# Designing a minibinder for a ParB-like nuclease

The target is a ParB-like nuclease from Xanthomonadales.

Target sequence: MSTSHVRHPLLSVAPDKLRPTQMTVGKAEVADKRNLWRSLGKKKRKELIDAHWFPGVIGPKGKVYIVDHHHLGLALLEEGVKSVPVMVQRDFSWLEQDVFWRTMEFNRWAHPYDEQGNRTGYDTIPVSLAKLADDPYRTLAARVRVSGGYSKDATPYAEFLWADFYRQQLKLQVGKVGAKTLQQALLLAHSHQAGYLPGWTGSIE

Starting binder: MTVEEEAEEIAEEFEVEGYKVLAKLKTEEGYERSNWKEVTADEADKLLDEGKLDAFLIVRKGNLITFFKVDENGDLILLQFPR

Computed backbone of the complex, before any changes:
């Protein structure tokens, strides 16, 4: 019975009750999603929510952890949305917290890296989306992907791998991404040096 | 014509390999073609830092790659075009 149970419950959960499985977001990307939300009428807002089920895991004490869509989740929290659909992938509610996090990371459902890109302990992962820290390289990675610099890939946390690549290749000033940084990042996305990253589409020069 | 449609028409003029940057100043009203000027990325960033930049485009091979607006706080807002 390996697969059919996973798809059964679709929970309705308030965004302020969602727990992250990562420490950071790109706050400018969150702002981009808020701007999109604010541009939509009531019908389109419902369509957006209905089209974006949050993949989740039930953890210790019945807490709901999301394993994707952290930027949207935070944007919707900040916009005062009352509930979002969560598709439960697994129920680990009986595990002790330390075993839970090790199991989550083994399944590639946790990313315990801070805004400097440094590995930290699981206890540093925030307990709410509101406490996610800003990583401007994560914003850059998302903006390069949306701009066609690399393809969307199913690899968990793929954009964080691109963020780490850009952290190594570039020096961002004061956390803002400008025209020069975007131009450089787009060119770097096509470089052989990026060739190990998920979603890389090949060299153009 | 929408802002997106104007940006797409402008991009079609640039059939080159590199990523090109076009800037629109706050002193120009609207997004018609005559308001956009090809600049270096450094020039666009200088205009942004000086508070003079309203928007910029990145284009490649006749295609619009990205459209950024500058909000009232000087922050970049990415506009995505549907298809």
């Amino acid at each position: 019975m390996s697969t059919s149970h996973v798809r059964h419950p679709l929970l309705s959960v308030a965004p302020d009750k969602l727990r992250p499985t990562q420490m950071t977001v790109g706050k400018a990307e969150v702002a981009d999603k808020r701007n999109l939300w604010r541009s939509l009428g009531k019908k389109k807002r419902k369509e957006l929510i209905d089209a974006h089920w949050f993949p989740g895991v039930i953890g210790p004490k019945g807490k709901v952890y999301i394993v994707d869509h952290h930027h949207l989740g935070l944007a919707l929290l900040e916009e005062g949305v009352k509930s979002v659909p969560v598709m439960v992938q697994r129920d680990f509610s009986w595990l002790e917290q330390d075993v839970f996090w090790r199991t989550m990371e083994f399944n590639r459902w946790a990313h315990p890296y801070d805004e400097q890109g440094n590995r930290t302990g699981y206890d540093t992962i925030p307990v709410s989306l509101a406490k996610l820290a800003d990583d401007p390289y994560r914003t850059l990675a998302a903006r390069v992907r949306v701009s066609g610099g690399y393809s969307k890939d199913a690899t968990p946390y793929a954009e964080f791998l691109w963020a780490d690549f850009y952290r190594q290749q570039l020096k961002l000033q004061v956390g803002k991404v400008g025209a020069k940084t975007l131009q450089q990042a787009l060119l770097l996305a096509h470089s052989h040096q990026a060739g190990y990253l998920p979603g890389w589409t090949g060299s153009i020069e | 014509m929408t802002v997106e449609e104007e940006a797409e028409e402008i991009a079609e003029e640039f059939e080159v390999e590199g990523y090109k940057v076009l800037a629109k100043l706050k002193t120009e009203e609207g997004y018609e073609r005559s308001n956009w000027k090809e600049v270096t990325a450094d020039e666009a960033d200088k205009l942004l830092d000086e508070g003079k930049l309203d928007a910029f485009l990145i284009v490649r091979k006749g295609n619009l790659i990205t459209f950024f607006k500058v909000d009232e706080n000087g922050d970049l807002i990415l506009l995505q075009f549907p298809r």

All structures and binding effects here are computed, not measured, and may be mistaken.

## Strand 4 and the surrounding contacts

The first mutant is L48->D/L78->P. The binder's L48, in helix 2, has no lasting contact with the target. Its L78, in strand 4, rests on target V146 and makes a backbone hydrogen bond to target D32. The predicted effect is negative, so the starting design remains the baseline. D48 forms a salt bridge with target K176, replacing one from binder D75, while P78 loses the V146 contact and the backbone bond. Proline, which has no amide hydrogen to donate, is the likelier cause.

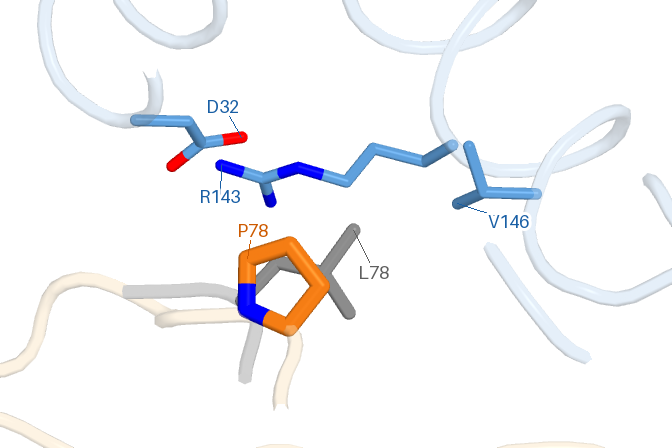
L78->P beside target D32, R143 and V146, with the old side chain gray, the new one orange and target residues blue. Throughout, dashed lines are the polar contacts of just the one model drawn; the discussion ignores those that don't recur across predictions.

L78->H changes the same leucine on its own. Predicted affinity rises, and this mutant becomes the baseline. Histidine keeps both contacts and also reaches target R143, while target K176 switches from binder D75 to D49. The added reach into a partly polar site probably helps.

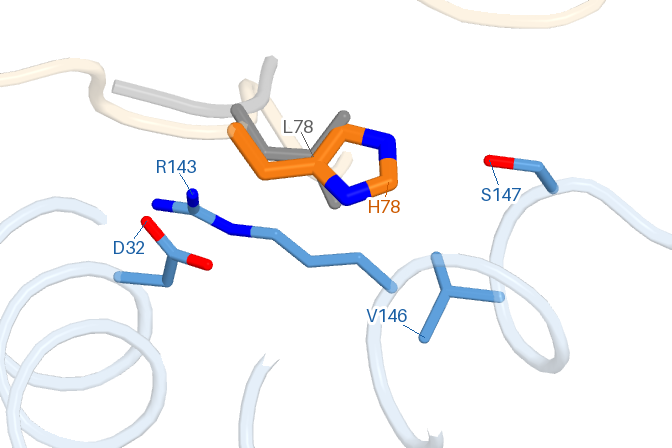
L78->H with target D32, R143, V146 and S147.

Y19->F/H78->F replaces that histidine and a binder loop tyrosine, which lies against target L186 and L187 and bonds through its backbone to target Q183. The mutant comes out behind in the prediction. F19 preserves those contacts, but F78 loses the bond to target D32. Position 78 may prefer a polar group, although the missing tyrosine hydroxyl could also matter.

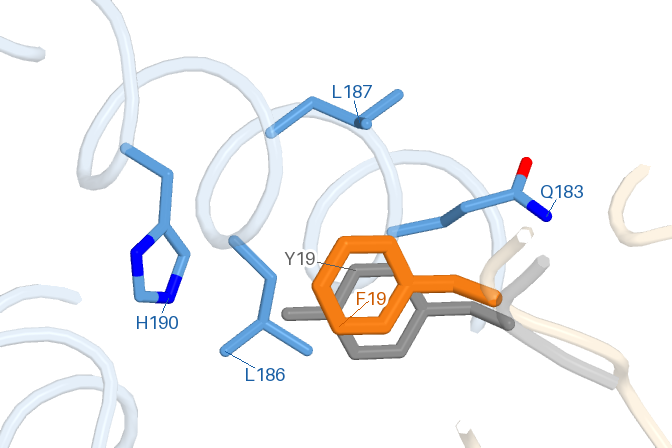
Y19->F with target Q183, L186, L187 and H190.

In D42->E/T66->I, the original aspartate forms a salt bridge from helix 2 to target K180, and the strand 3 threonine grazes target S147. Predicted affinity falls sharply. The bridge survives and I66 remains peripheral, but binder I77 and H78 lose contact with target N35 and R143, respectively. One or both larger side chains may unsettle strand 4.

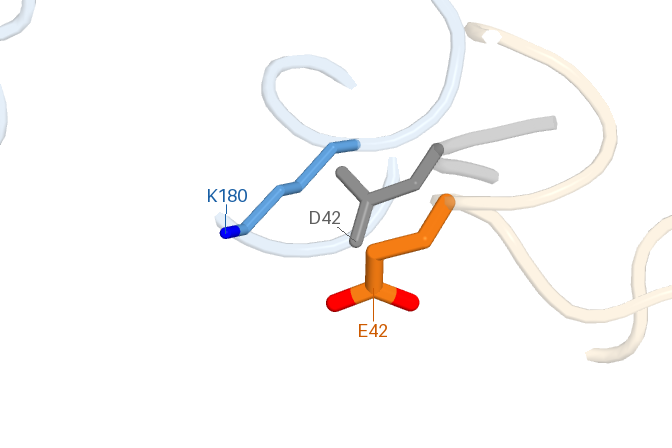
D42->E with target K180.

Y19->W/I77->R enlarges the ring beside target L186 and L187 and replaces the isoleucine touching target N35. This is expected to be a much weaker binder. W19 keeps its contacts and adds target H190, whereas R77 meets target A31 and sits close to target R143. Repulsion between the arginines is a plausible cause, though the tryptophan is not tested separately.

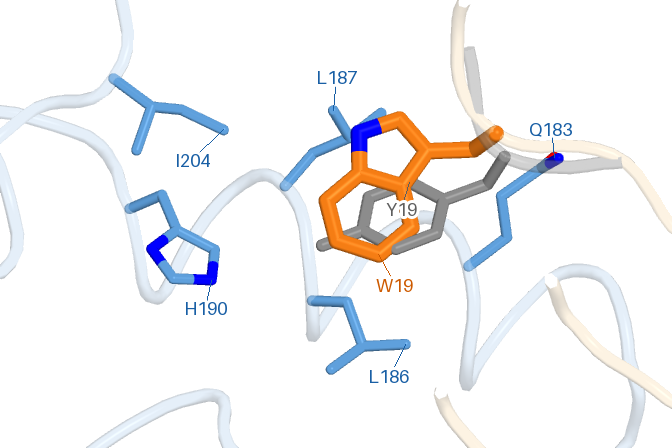
Y19->W with target Q183, L186, L187, H190 and I204.

I58->S/H78->F alters a strand 2 isoleucine that touches target L182 and L186, along with the histidine beside target D32, R143 and V146. The predicted effect is strongly negative. No reliable bound arrangement emerges, so new contacts cannot be assigned. A small polar serine probably covers the target leucines poorly, compounding any cost of F78.

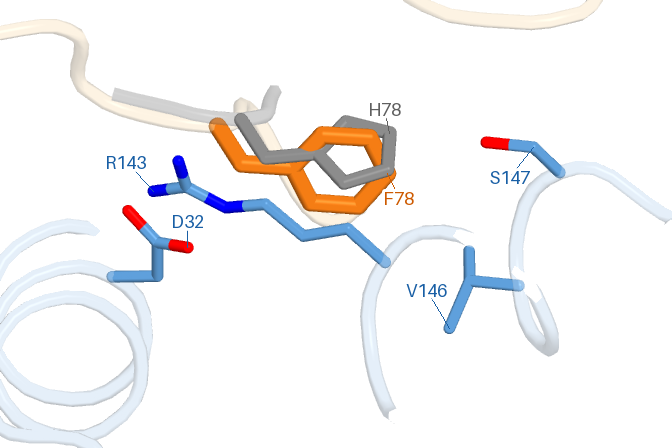
H78->F with target D32, R143, V146 and S147.

H78->Q/F81->E changes that histidine again, together with a loop phenylalanine that has no regular target partner. The mutant comes out ahead in the prediction, and both substitutions enter the baseline. Q78 retains the histidine's contacts and adds hydrogen bonds to the target's R143 backbone and to its S147. E81 only brushes target L36. Glutamine's flexible amide, both a donor and an acceptor, offers a likely explanation, but this pair cannot apportion the gain.

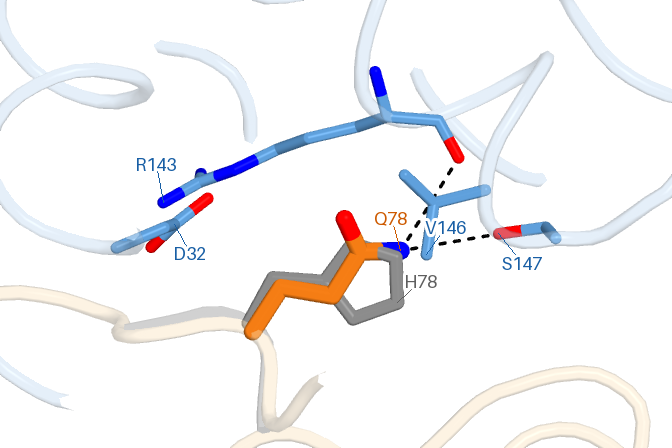
H78->Q with target D32, R143, V146 and S147.

## Helix 2 and the loops

L48->D/L79->Q replaces leucines that, in this baseline, lightly touch target K176 and N35, respectively. The result is expected to be a stronger binder, and both substitutions are carried forward. D48 forms a salt bridge with target K176, while Q79 stays at the margin. Charge pairing plausibly contributes, which would fit proline having been the liability when D48 first appeared.

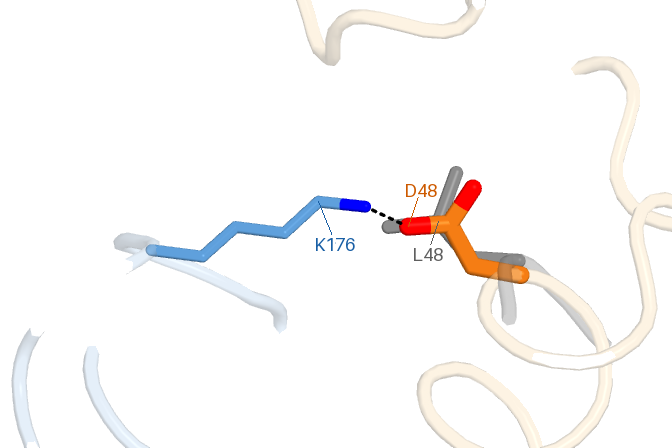
L48->D with target K176.

D48->E/Q78->A lengthens that bridging side chain and shortens the glutamine bonded to target R143 and S147. Predicted affinity falls steeply. E48 makes only glancing contact with target K176, and A78 keeps just the backbone bond to target D32. Lost polar interactions at either site could account for the drop; keeping a charge does not guarantee keeping its salt bridge.

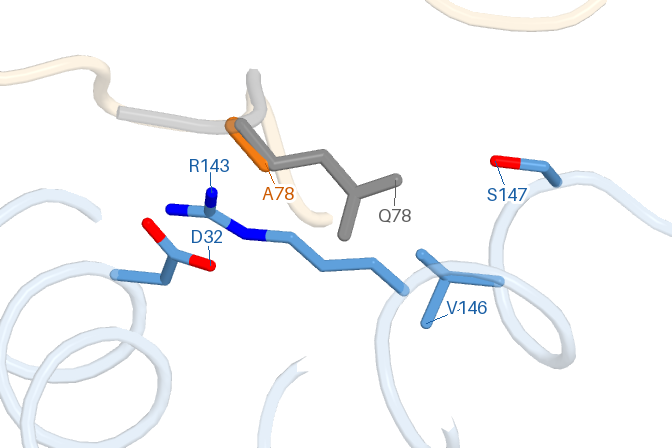
Q78->A with target D32, R143, V146 and S147.

E17->N/P82->M changes two binder loop residues that lack persistent target contacts. The predicted effect is neutral, and the baseline stands. N17 skims target E205, and M82 settles against the target's K44, E47 and L48. These extra contacts bring no evident benefit, perhaps because they lie at the exposed rim.

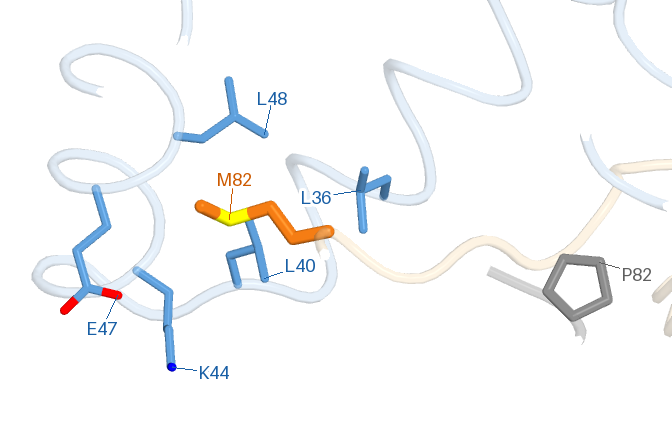
P82->M near target K44, E47 and L48, with the old binder laid onto the new pose.

In A41->I/I65->M, the helix 2 alanine starts against target A179, K180 and Q183, and the strand 3 isoleucine against target S147 and L186. The mutant comes out far behind in the prediction. The binder shifts: I41 keeps only target Q183, M65 keeps only target S147, and binder Y19 loses its backbone bond to Q183. Extra bulk at position 41 may force the move, though methionine could contribute.

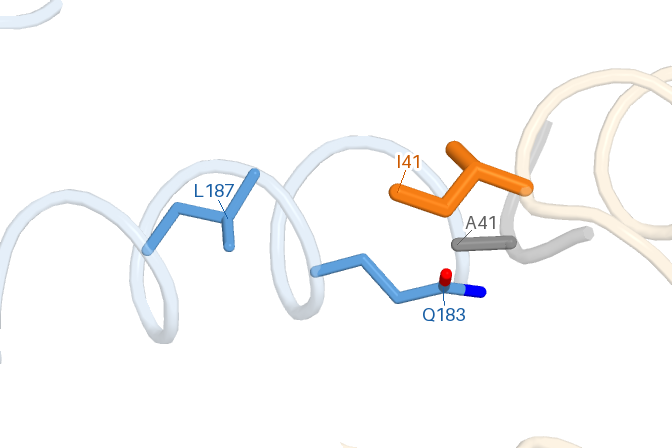
A41->I near target Q183 and L187, with the old binder laid onto the new pose.

V21->R/Q80->V replaces a strand 1 valine just within reach of target Q183 and a loop glutamine resting on target L36. The predicted effect is large and negative. The complex cannot be modelled with confidence, so contacts do not reveal which substitution is responsible.

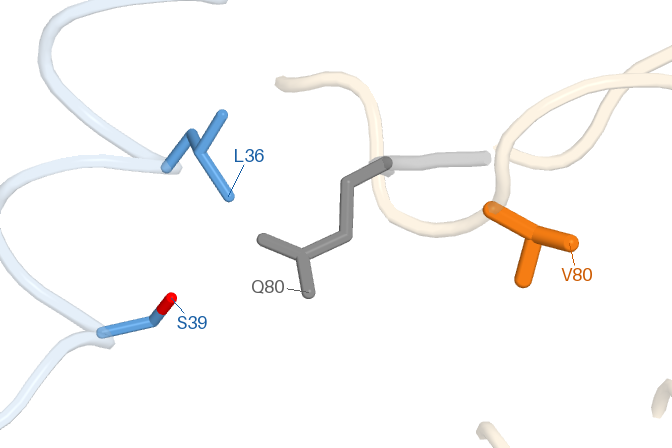
Q80->V near target L36 and S39, with the mutant laid onto the baseline pose.

## The sheet and its edges

D42->E/F68->Y alters the aspartate paired with target K180 and a strand 3 phenylalanine lying against target R143 and L182. Predicted affinity falls. Y68 gains a hydrogen bond to R143, but E42 loses the salt bridge, and binder Q78 loses its bonds to target D32 and R143. The new bond apparently cannot repay those losses.

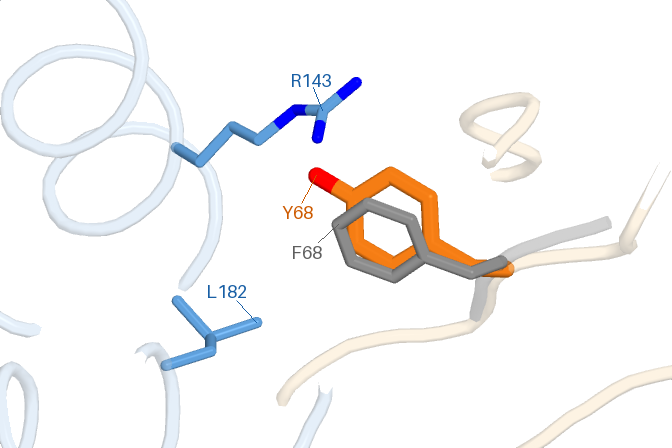
F68->Y with target R143 and L182.

L76->W changes a strand 4 residue whose backbone bonds to target R143. This mutant is expected to be a weaker binder. Tryptophan touches target R143, G178 and A179, but the backbone bond disappears, and binder F56 and F68 part from target A179 and L182, respectively. The large ring seems to make its contacts at its neighbours' expense.

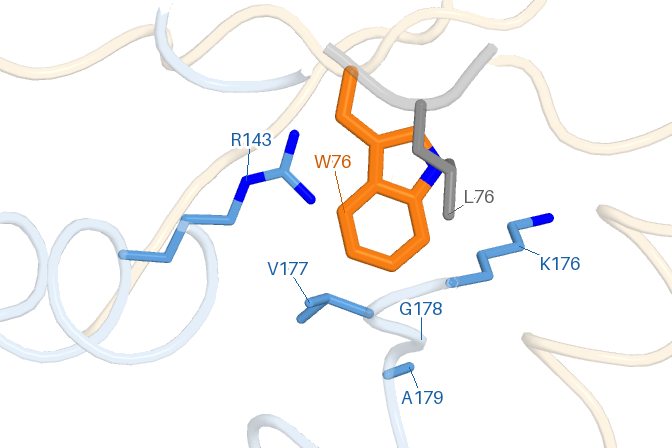
L76->W with target R143, K176, V177, G178 and A179.

F68->W enlarges the ring against target R143 and L182. It finishes far behind the baseline in the prediction. W68 retains both partners, yet binder L76 and Q78 lose their backbone bonds to target R143 and D32, respectively. As with tyrosine, a larger side chain here probably pushes strand 4 out of place.

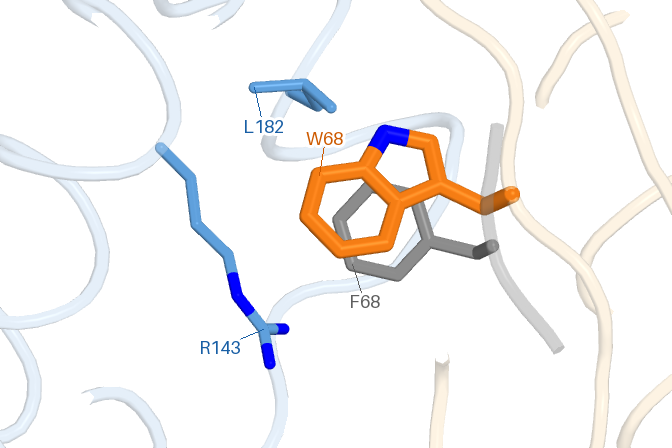
F68->W with target R143 and L182.

Q78->H restores histidine where glutamine engages target D32, R143, V146 and S147. Predicted affinity falls by a wide margin. H78 keeps the D32 bond and V146 contact but lacks the hydrogen bonds to R143 and S147. This single substitution isolates glutamine's advantage and suggests that those bonds underlie it.

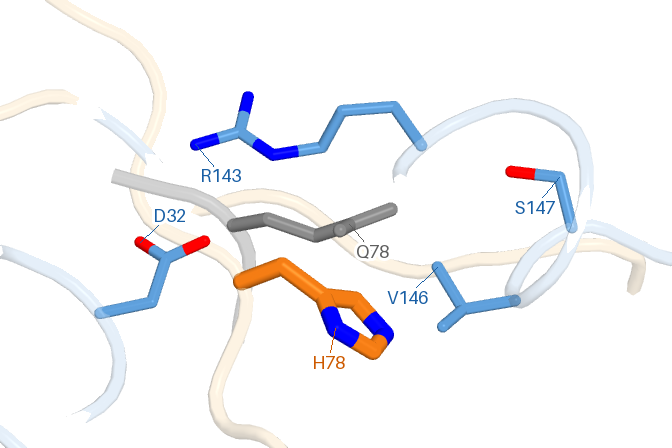
Q78->H with target D32, R143, V146 and S147.

K61->N changes a binder loop lysine with no consistent target contact. Predicted affinity is essentially unchanged, and the substitution is not kept. Asparagine also finds no partner, suggesting that this position contributes little.

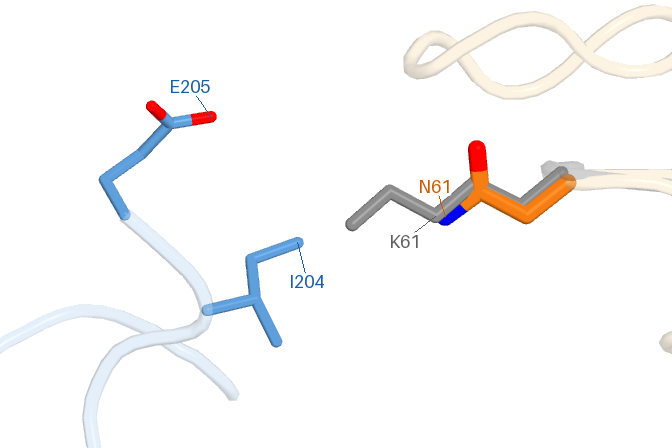
K61->N with target I204 and E205.

## The whole interface

The best design carries L48->D/L78->Q/L79->Q/F81->E. It is expected to be a much stronger binder than the starting design, and its interface is modelled with confidence.

Final binder: MTVEEEAEEIAEEFEVEGYKVLAKLKTEEGYERSNWKEVTADEADKLDDEGKLDAFLIVRKGNLITFFKVDENGDLIQQQEPR

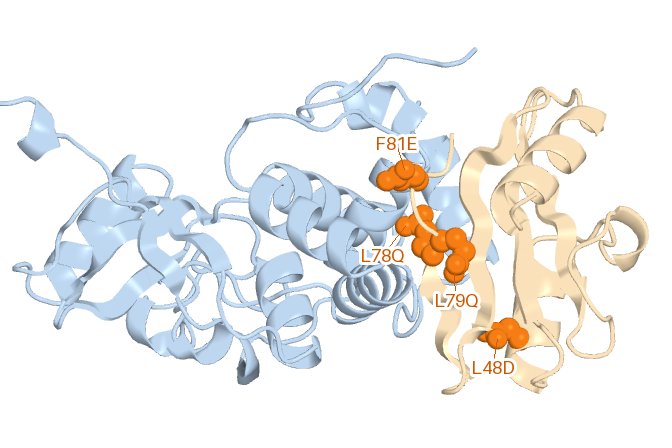
The final complex, with the target pale blue, the binder pale orange and side chains that differ from the start as orange spheres.

The predictions most clearly favor glutamine at binder position 78, where it bonds to the target's R143 backbone and S147. Backbone bonds from binder positions 76 and 78 to target R143 and D32 appear to hold strand 4 in place. In helix 2, they favor a small A41 and short acidic side chains: D42 pairs with target K180, D48 pairs with target K176, and D45, never varied, bonds to the backbone of target A179 and K180. The binder's Y19, F56, I58, I65 and F68 supply aromatic and aliphatic cover for the target's A179, L182, L186 and L187.

The predictions disfavor tryptophan at binder positions 68 and 76. With less certainty, because the substitutions come in pairs, they also disfavor proline, alanine or phenylalanine at 78, arginine at 77, serine at 58, extra bulk at 41 and glutamate at 42 or 48. In these models, added contact does not pay when it displaces the existing hydrogen bonds.